Shaping a minibinder against Arabidopsis peroxynitrite isomerase Rv2717c

The binder covered a patch of strands and flanking loops on peroxynitrite isomerase Rv2717c from Arabidopsis thaliana. This surface mixed nonpolar side chains with polar groups and exposed backbone available for hydrogen bonds.

Target sequence: MNQLQQLQNPGESPPVHPFVAPLSYLLGTWRGQGEGEYPTIPSFRYGEEIRFSHSGKPVIAYTQKTWKLESGAPMHAESGYFRPRPDGSIEVVIAQSTGLVEVQKGTYNVDEQSIKLKSDLVGNASKVKEISREFELVDGKLSYVVRMSTTTNPLQPHLKAILDKL

Starting minibinder, 67 residues: GRSVSEEAWELVEELMRRAEEEGDPSSPEARELESGAWWLLEMLILRDDDELREAMAAVRRALRRRQ

Predicted starting complex, target first:
Amino acid sequence: MNQLQQLQNPGESPPVHPFVAPLSYLLGTWRGQGEGEYPTIPSFRYGEEIRFSHSGKPVIAYTQKTWKLESGAPMHAESGYFRPRPDGSIEVVIAQSTGLVEVQKGTYNVDEQSIKLKSDLVGNASKVKEISREFELVDGKLSYVVRMSTTTNPLQPHLKAILDKL
Amino acid sequence: GRSVSEEAWELVEELMRRAEEEGDPSSPEARELESGAWWLLEMLILRDDDELREAMAAVRRALRRRQ
């Protein structure tokens, strides 16, 4: 019999692909709070939910949404795919609700439980030049920092958050 | 004078102030104002001055309609 997988029940998770396995600690839903900043604006805070999921293929589906803490009003959303390789390299593609698109490349480290990314492409953005993203699991919480540069500002922190696994 | 970015930030603040004036943060009116403020803030951070001016004009038209 060829490489066809046996059909699975609708409620069962498929086996995690070997390329995804080193990052399986990400799989699930994470919720917490973040803080944003950038030159010319005051800092702001937000609620955030991130979900990492898979279908058994060598990719992780990524979705994210944020909201105003007091009202629950929607703020930002994005989605994409994390595409790890066995050599520790990783590509991530993201589409933001703002219309901005990113191709991110970098590395993951199993012992540190971290992912470090720098943009290879930032598209559909008239001002933004570079975006970097770092994720790390610290004491069971997912932490990230997004850095951004623009035509007028050097690369510097923009967003950061700490999330608990649901 | 004041830069386009500074004008946009002031408009963001106005939208947030009006949302607070609605009293009930869960009301459709308050949420619409907050969503508009966030949309404009994202445009301020991500888009050049020409696009930002267009976004501000759209917000100002929407505020006039609420009068």

Every structure and outcome here was predicted, and none came from a binding measurement. In each round, a script made mutations in the parent sequence, meaning the best design up to that point.

Round 1 changed binder Trp9 to Phe and Asp48 to Val. The tryptophan, in the first helix, had rested against target Ile41 and Pro42, while the loop aspartate had hydrogen-bonded through its backbone to target Ser126. The pair was predicted to be damaging and was dropped. No reliable binding arrangement emerged, leaving the cause unclear.

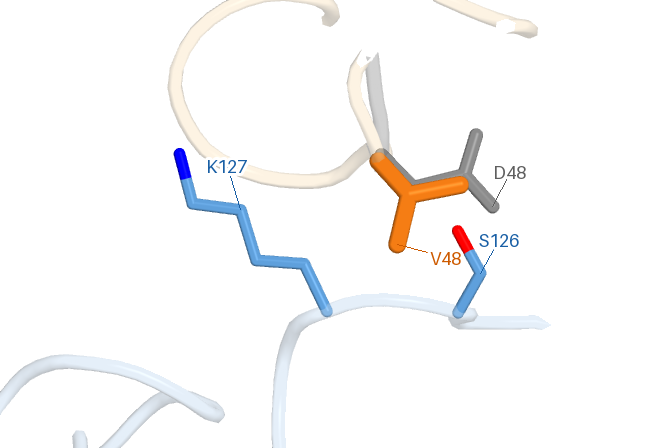
Binder Asp48 to Val, with the old side chain in gray, the new one in orange, and target Ser126 and Lys127 in blue. The close-ups each come from a single predicted structure, whose polar contacts are dashed; the description keeps to bonds found in a majority of the models.

Round 2 tried Leu41 to Phe and Leu44 to Glu in the second helix. Leu41 had touched target Ile41, and the backbone of Leu44 had bonded to target Lys127. The variant scored level with the parent sequence, which stayed in place. The phenylalanine also reached target Phe44 and the glutamate added a salt bridge to Lys127, without net benefit.

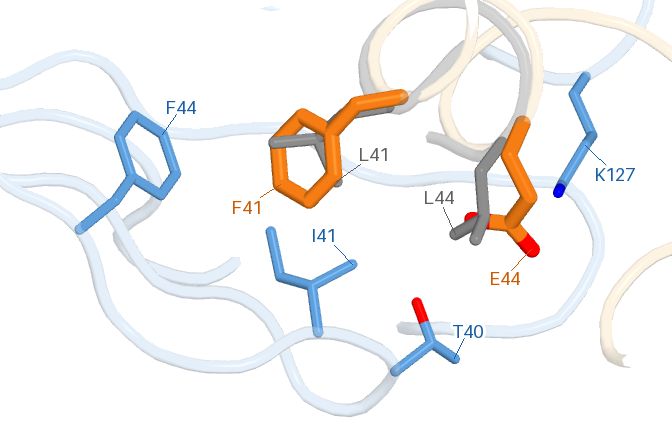
Leu44 to Glu and Leu41 to Phe beside target Ile41, Phe44 and Lys127.

Round 3 changed Glu34 to His and Ser35 to Met on the same helix. Glu34 had hydrogen-bonded to target Ser71, and Ser35 had grazed target Pro74. The mutations were predicted to be tolerated but were not kept. Histidine preserved the bond and methionine leaned on the proline, perhaps offsetting a backbone bond lost at binder Leu46.

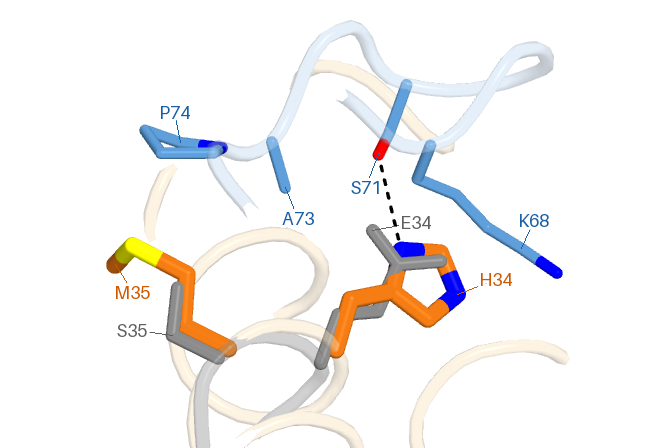
Glu34 to His and Ser35 to Met near target Ser71 and Pro74.

Round 4 paired Ser5 to Tyr with Ser35 to Trp. These serines had only brushed target Lys127 and Pro74, respectively. The variant came out behind and could not be placed confidently on the target. One or both large rings may have been hard to accommodate.

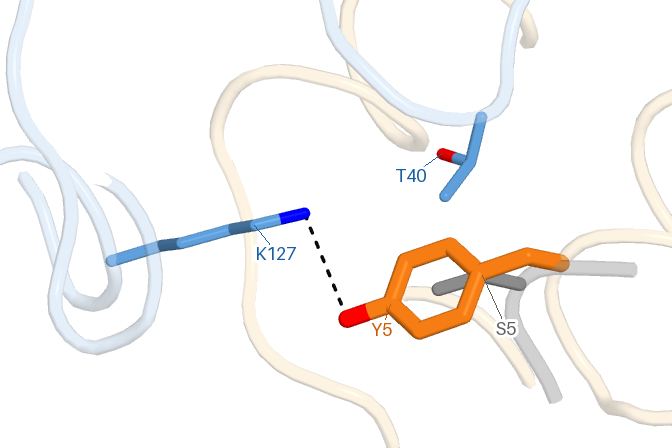
Ser5 to Tyr with target Thr40 and Lys127.

Round 5 changed Pro25 to Leu, in a loop skimming target Ser71, and Leu41 to Lys, against target Ile41. The prediction was essentially unchanged. Lysine found no stable partner, but new contacts from binder Arg31, Ser35 and Met43 may have compensated.

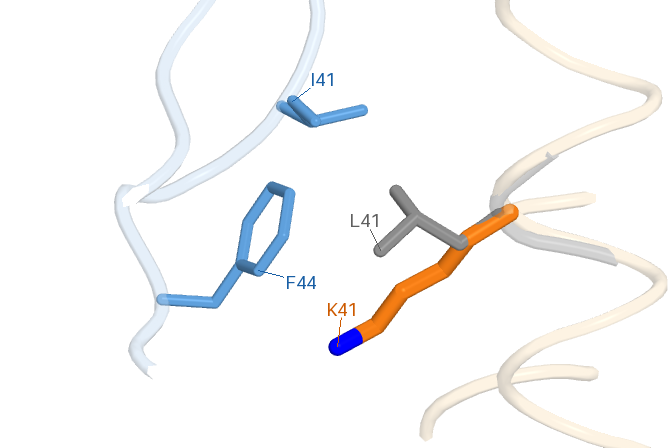
Leu41 to Lys near target Ile41 and Phe44.

Round 6 tried Trp38 to Thr and Leu44 to Asp. The tryptophan, in the second helix, had covered target Phe44 and Met75 and bonded to the Met75 backbone, while Leu44 had its backbone bond to target Lys127. The variant scored below the parent sequence. With no dependable model of the complex, neither mutation could be singled out.

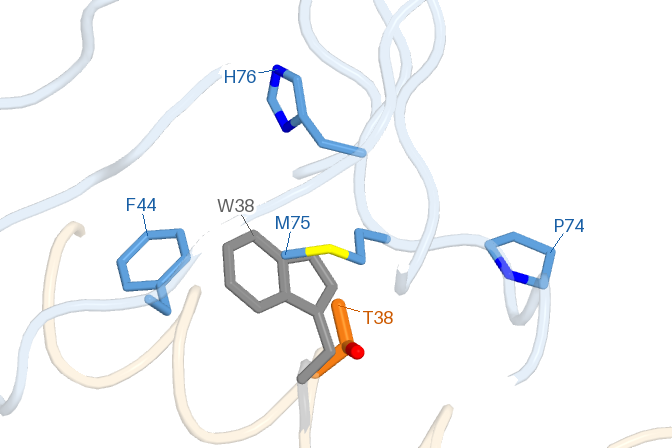
Trp38 to Thr beside target Phe44 and Met75.

Round 7 changed Glu42 to Arg and Arg47 to Ile. Glu42 had bonded to target His76 and touched Thr98, while Arg47, in the loop after the second helix, had bonded to the target backbone at Thr98 and Asn124. The result was a tie. Isoleucine made little contact, but the new arginine bonded to target His158 and binder Glu34 gained a salt bridge to target Lys68, possibly balancing the losses.

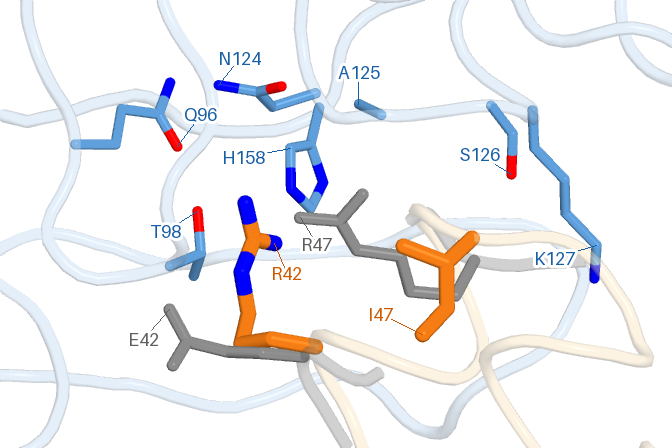
Arg47 to Ile and Glu42 to Arg among target Thr98, Asn124 and His158.

Round 8 combined Glu34 to Leu with Arg47 to Gln, replacing side chains bonded to target Ser71 and to the target backbone at Thr98 and Asn124. This came out behind in the prediction. Disturbing two polar anchors together may have mattered, though the complex was too uncertain to show it.

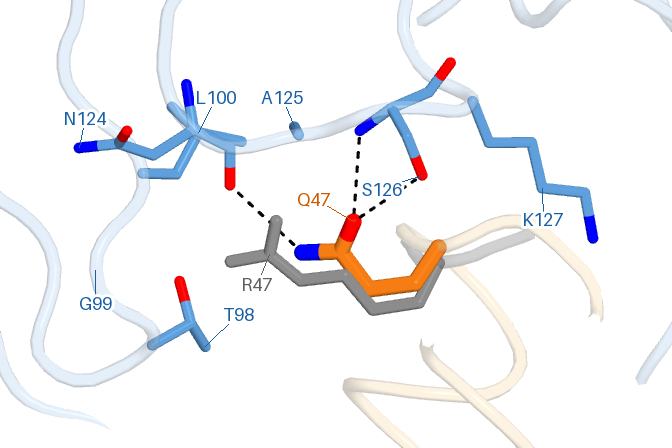
Arg47 to Gln near target Thr98 and Asn124.

Round 9 changed Trp9 to His and Leu41 to Arg. Both old residues had touched target Ile41, with Trp9 also meeting Pro42. The pair was predicted to be tolerated. Both replacements made only glancing contact, and gains at binder Arg31 and Ser35 may have made up the difference.

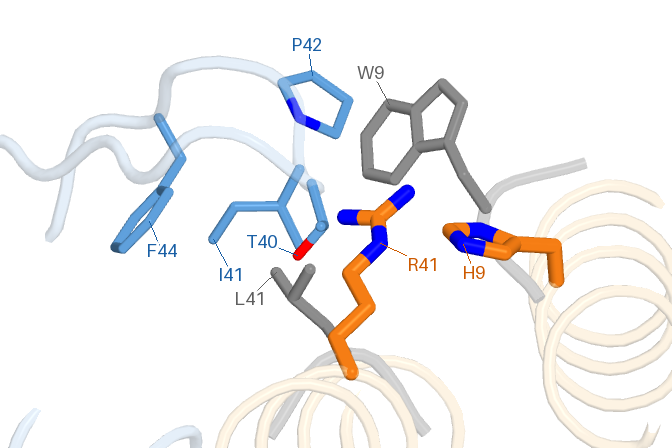
Trp9 to His and Leu41 to Arg around target Thr40, Ile41 and Pro42.

Round 10 tried Trp38 to Ser, removing the ring over target Phe44 and Met75, and Met43 to Ile, at a position without a steady partner. The variant scored about even, so the starting design remained the parent sequence. Serine still touched Met75, and binder Met16 and Glu34 picked up target Lys68, suggesting that the large ring was dispensable.

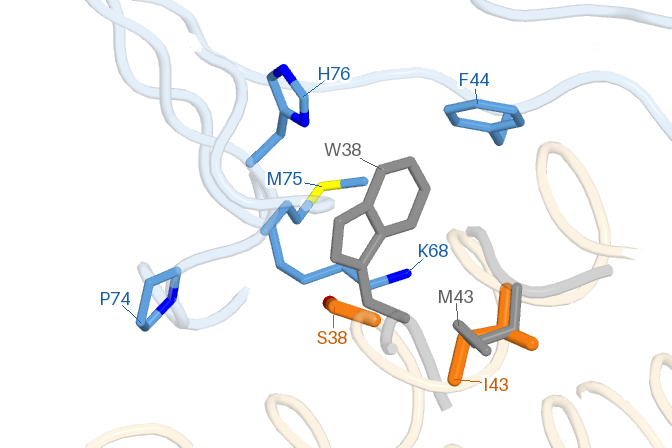
Trp38 to Ser and Met43 to Ile with target Phe44, Lys68 and Met75.

Round 11 changed Arg31 to Lys and Leu46 to Ile, toward opposite ends of the second helix. Arg31 had skimmed target Ser71, Ala73 and Pro74. Leu46 had sat against target Thr98, Val128 and Met148, sharing a backbone bond with Lys127. The variant came out far ahead and became the parent sequence.

Lys31 settled against target Ala73. Ile46 touched target Thr98, Ala125 and Val128 and made backbone bonds to both Ser126 and Lys127. Isoleucine branches closer to the backbone than leucine, which may have seated the helix end more snugly against this target loop, although neither mutation was tested alone.

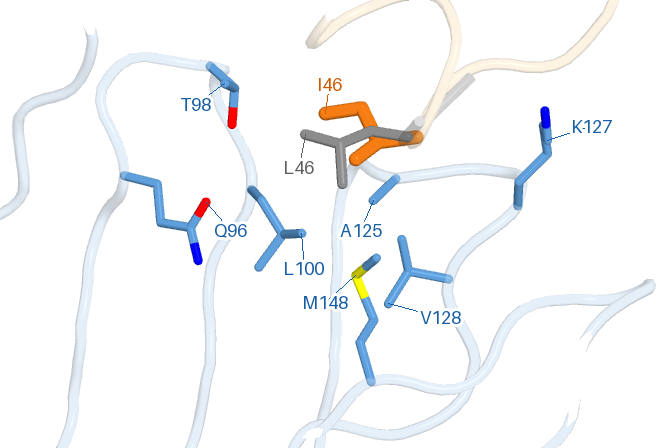
Leu46 to Ile among target Thr98, Ala125, Lys127 and Val128.

Round 12 tried Trp9 to His and Arg47 to Met. Trp9 now rested on target Pro42, and Arg47 bonded to target Thr98 and Asn124. The pair was predicted to be advantageous and was carried forward. Histidine bonded to the backbone of target Thr40 and touched Ile41, while methionine lay against target Ala125. The compact polar ring and flexible nonpolar chain plausibly suited these loops, but His9 had also appeared in a tie, so its own contribution was uncertain.

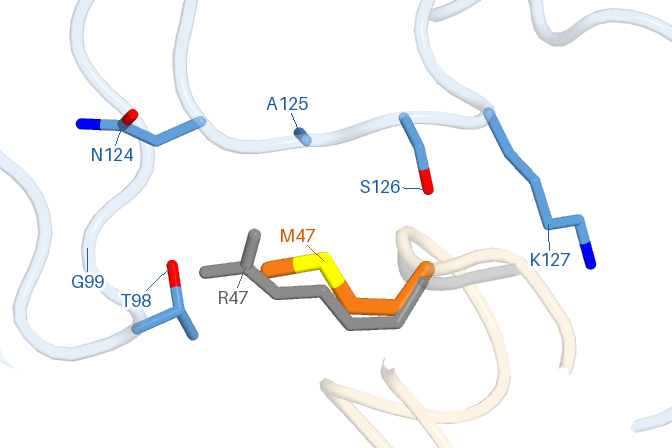
Arg47 to Met beside target Thr98, Asn124 and Ala125.

Round 13 changed Glu34 to Leu and Trp38 to Ser. Glu34 had touched target Lys68 and Ala73 besides bonding to Ser71, and Trp38 had covered target Phe44 and Met75. The variant matched the parent sequence and was set aside. Leucine retained Lys68 and Ala73, and serine retained Met75, which apparently sufficed.

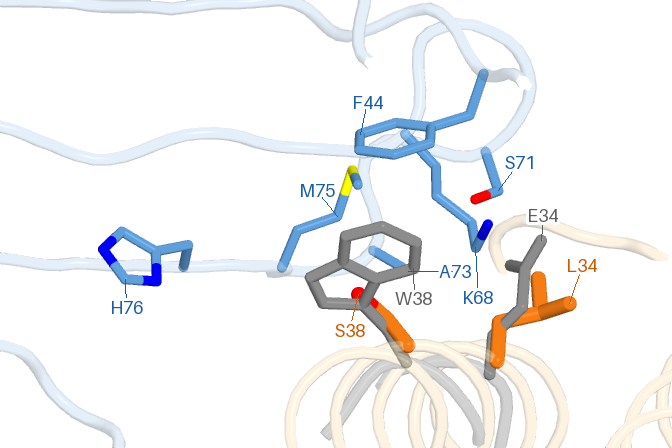
Glu34 to Leu and Trp38 to Ser near target Lys68, Ala73 and Met75.

Round 14 paired Pro25 to Leu, at the fringe of target Ser71, with Trp39 to Tyr, where there was no lasting contact. The prediction hardly moved. Neither did the contacts, probably because both positions were peripheral.

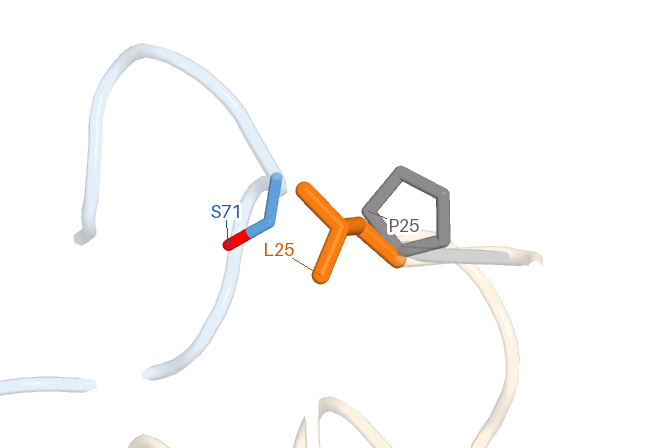
Pro25 to Leu beside target Ser71.

Round 15 changed Trp38 to Ala, over target Phe44 and Met75, and Leu41 to Gln, on target Ile41. These were predicted to be tolerated. Alanine still reached Met75 and glutamine still met Ile41, suggesting that neither position required a large nonpolar side chain.

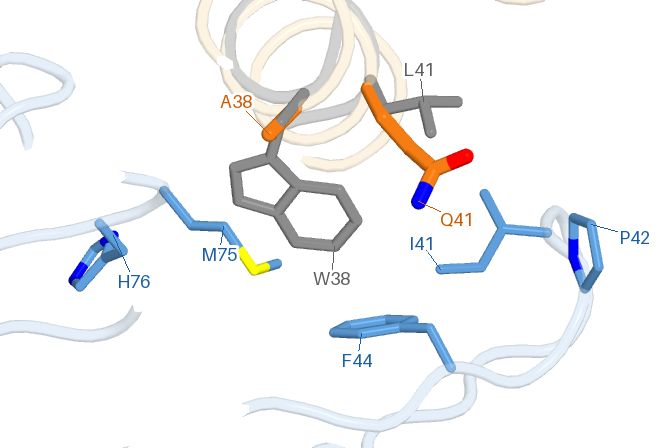
Trp38 to Ala and Leu41 to Gln with target Ile41, Phe44 and Met75.

Round 16 tried Pro25 to Leu, again near target Ser71, with Ile45 to Val, against target Tyr38 and Ile41. The variant scored level and was not adopted. Leucine now rested on Ser71, and valine kept both partners, likely because it preserved the branched nonpolar shape.

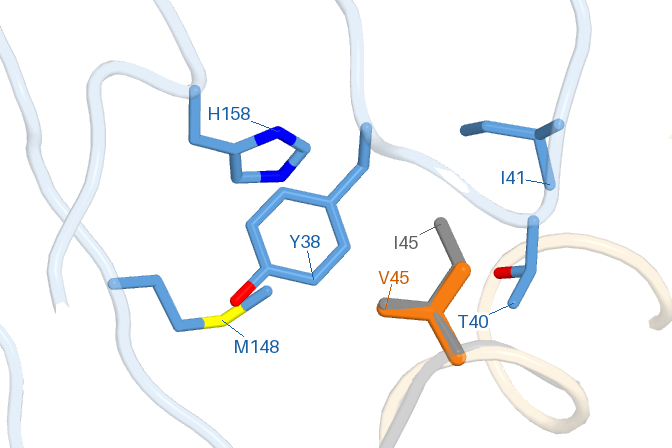
Ile45 to Val near target Tyr38 and Ile41.

Round 17 changed His9 to Tyr and Ile46 to Ser. His9 had engaged target Thr40 and Ile41, while Ile46 had nestled among target Thr98, Leu100, Ala125 and Val128. The pair was predicted to be damaging. Tyrosine shifted to target Pro42, losing the Thr40 bond. Serine kept both backbone bonds but none of the packing, so lost nonpolar contact was a likely contributor.

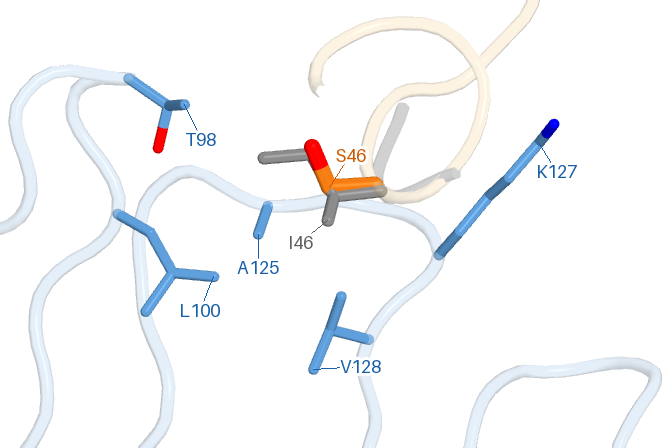
Ile46 to Ser among target Thr98, Leu100, Ala125 and Val128.

Round 18 combined Ser35 to Phe with Glu42 to Asn. Ser35 had bonded to the backbone of target Pro74, and Glu42 had bonded to target His76 while lying against it and Thr98. The variant scored far below the parent sequence. The replacements touched Pro74 and Thr98, but both hydrogen bonds vanished. Phenylalanine lacks a hydroxyl and asparagine may have been too short to reach His76, so either could have been responsible.

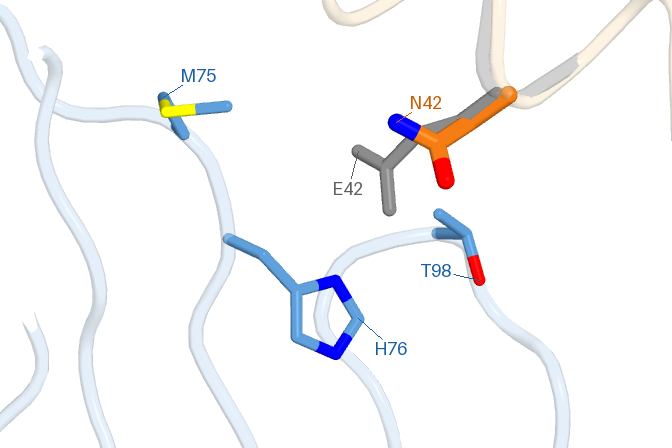
Glu42 to Asn beside target His76 and Thr98.

Round 19 changed Ser26 to Gln and Glu34 to Tyr. The loop serine had grazed target Ser71, while Glu34 had bonded to it and touched Lys68 and Ala73. The variant came out slightly ahead and was kept. Glutamine rested on Ser71, and tyrosine gave up the hydrogen bond but spanned target Lys68, Ala73 and Met75. Broader packing may explain the small gain.

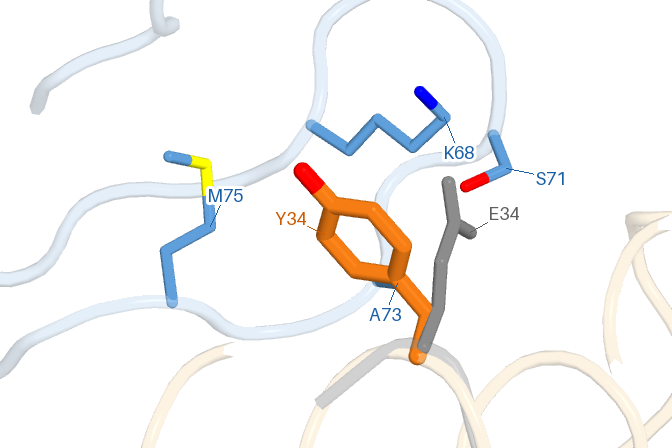
Glu34 to Tyr with target Lys68, Ser71, Ala73 and Met75.

The best design thus carried Trp9 to His, Ser26 to Gln, Arg31 to Lys, Glu34 to Tyr, Leu46 to Ile and Arg47 to Met. It scored far above the start, with a confidently predicted interface.

Final sequence: GRSVSEEAHELVEELMRRAEEEGDPQSPEAKELYSGAWWLLEMLIIMDDDELREAMAAVRRALRRRQ

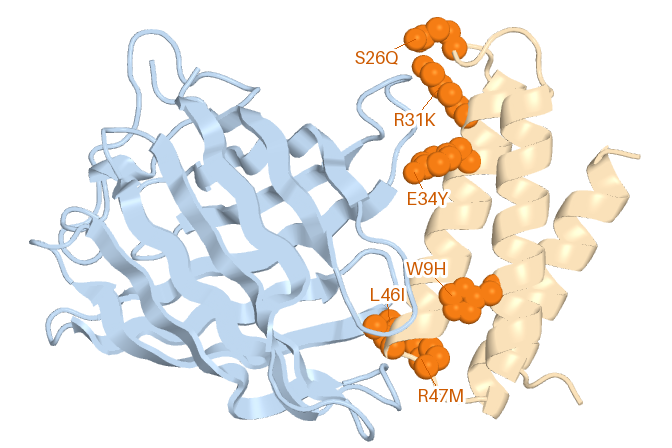
The final complex, with the target in pale blue, the binder in pale orange and the mutated side chains as orange spheres.

Against this target, the predictions favored an interface carried by the binder's second helix and the following loop. They favored isoleucine at binder position 46, packed among target Thr98, Leu100, Ala125 and Val128 with backbone bonds to Ser126 and Lys127, together with lysine at binder position 31. Binder Asp48 and Glu51 also held target Ser126. Histidine at 9 with methionine at 47 helped further, and glutamine at 26 with tyrosine at 34 helped slightly.

Elsewhere on the binder, the predictions supported a branched nonpolar residue at 45, serine at 35 and a long hydrogen-bonding side chain at 42, while 38 and 41 accepted varied replacements. The changes to avoid, each seen only alongside another mutation, included bulky aromatics at 35, asparagine at 42 and serine at 46.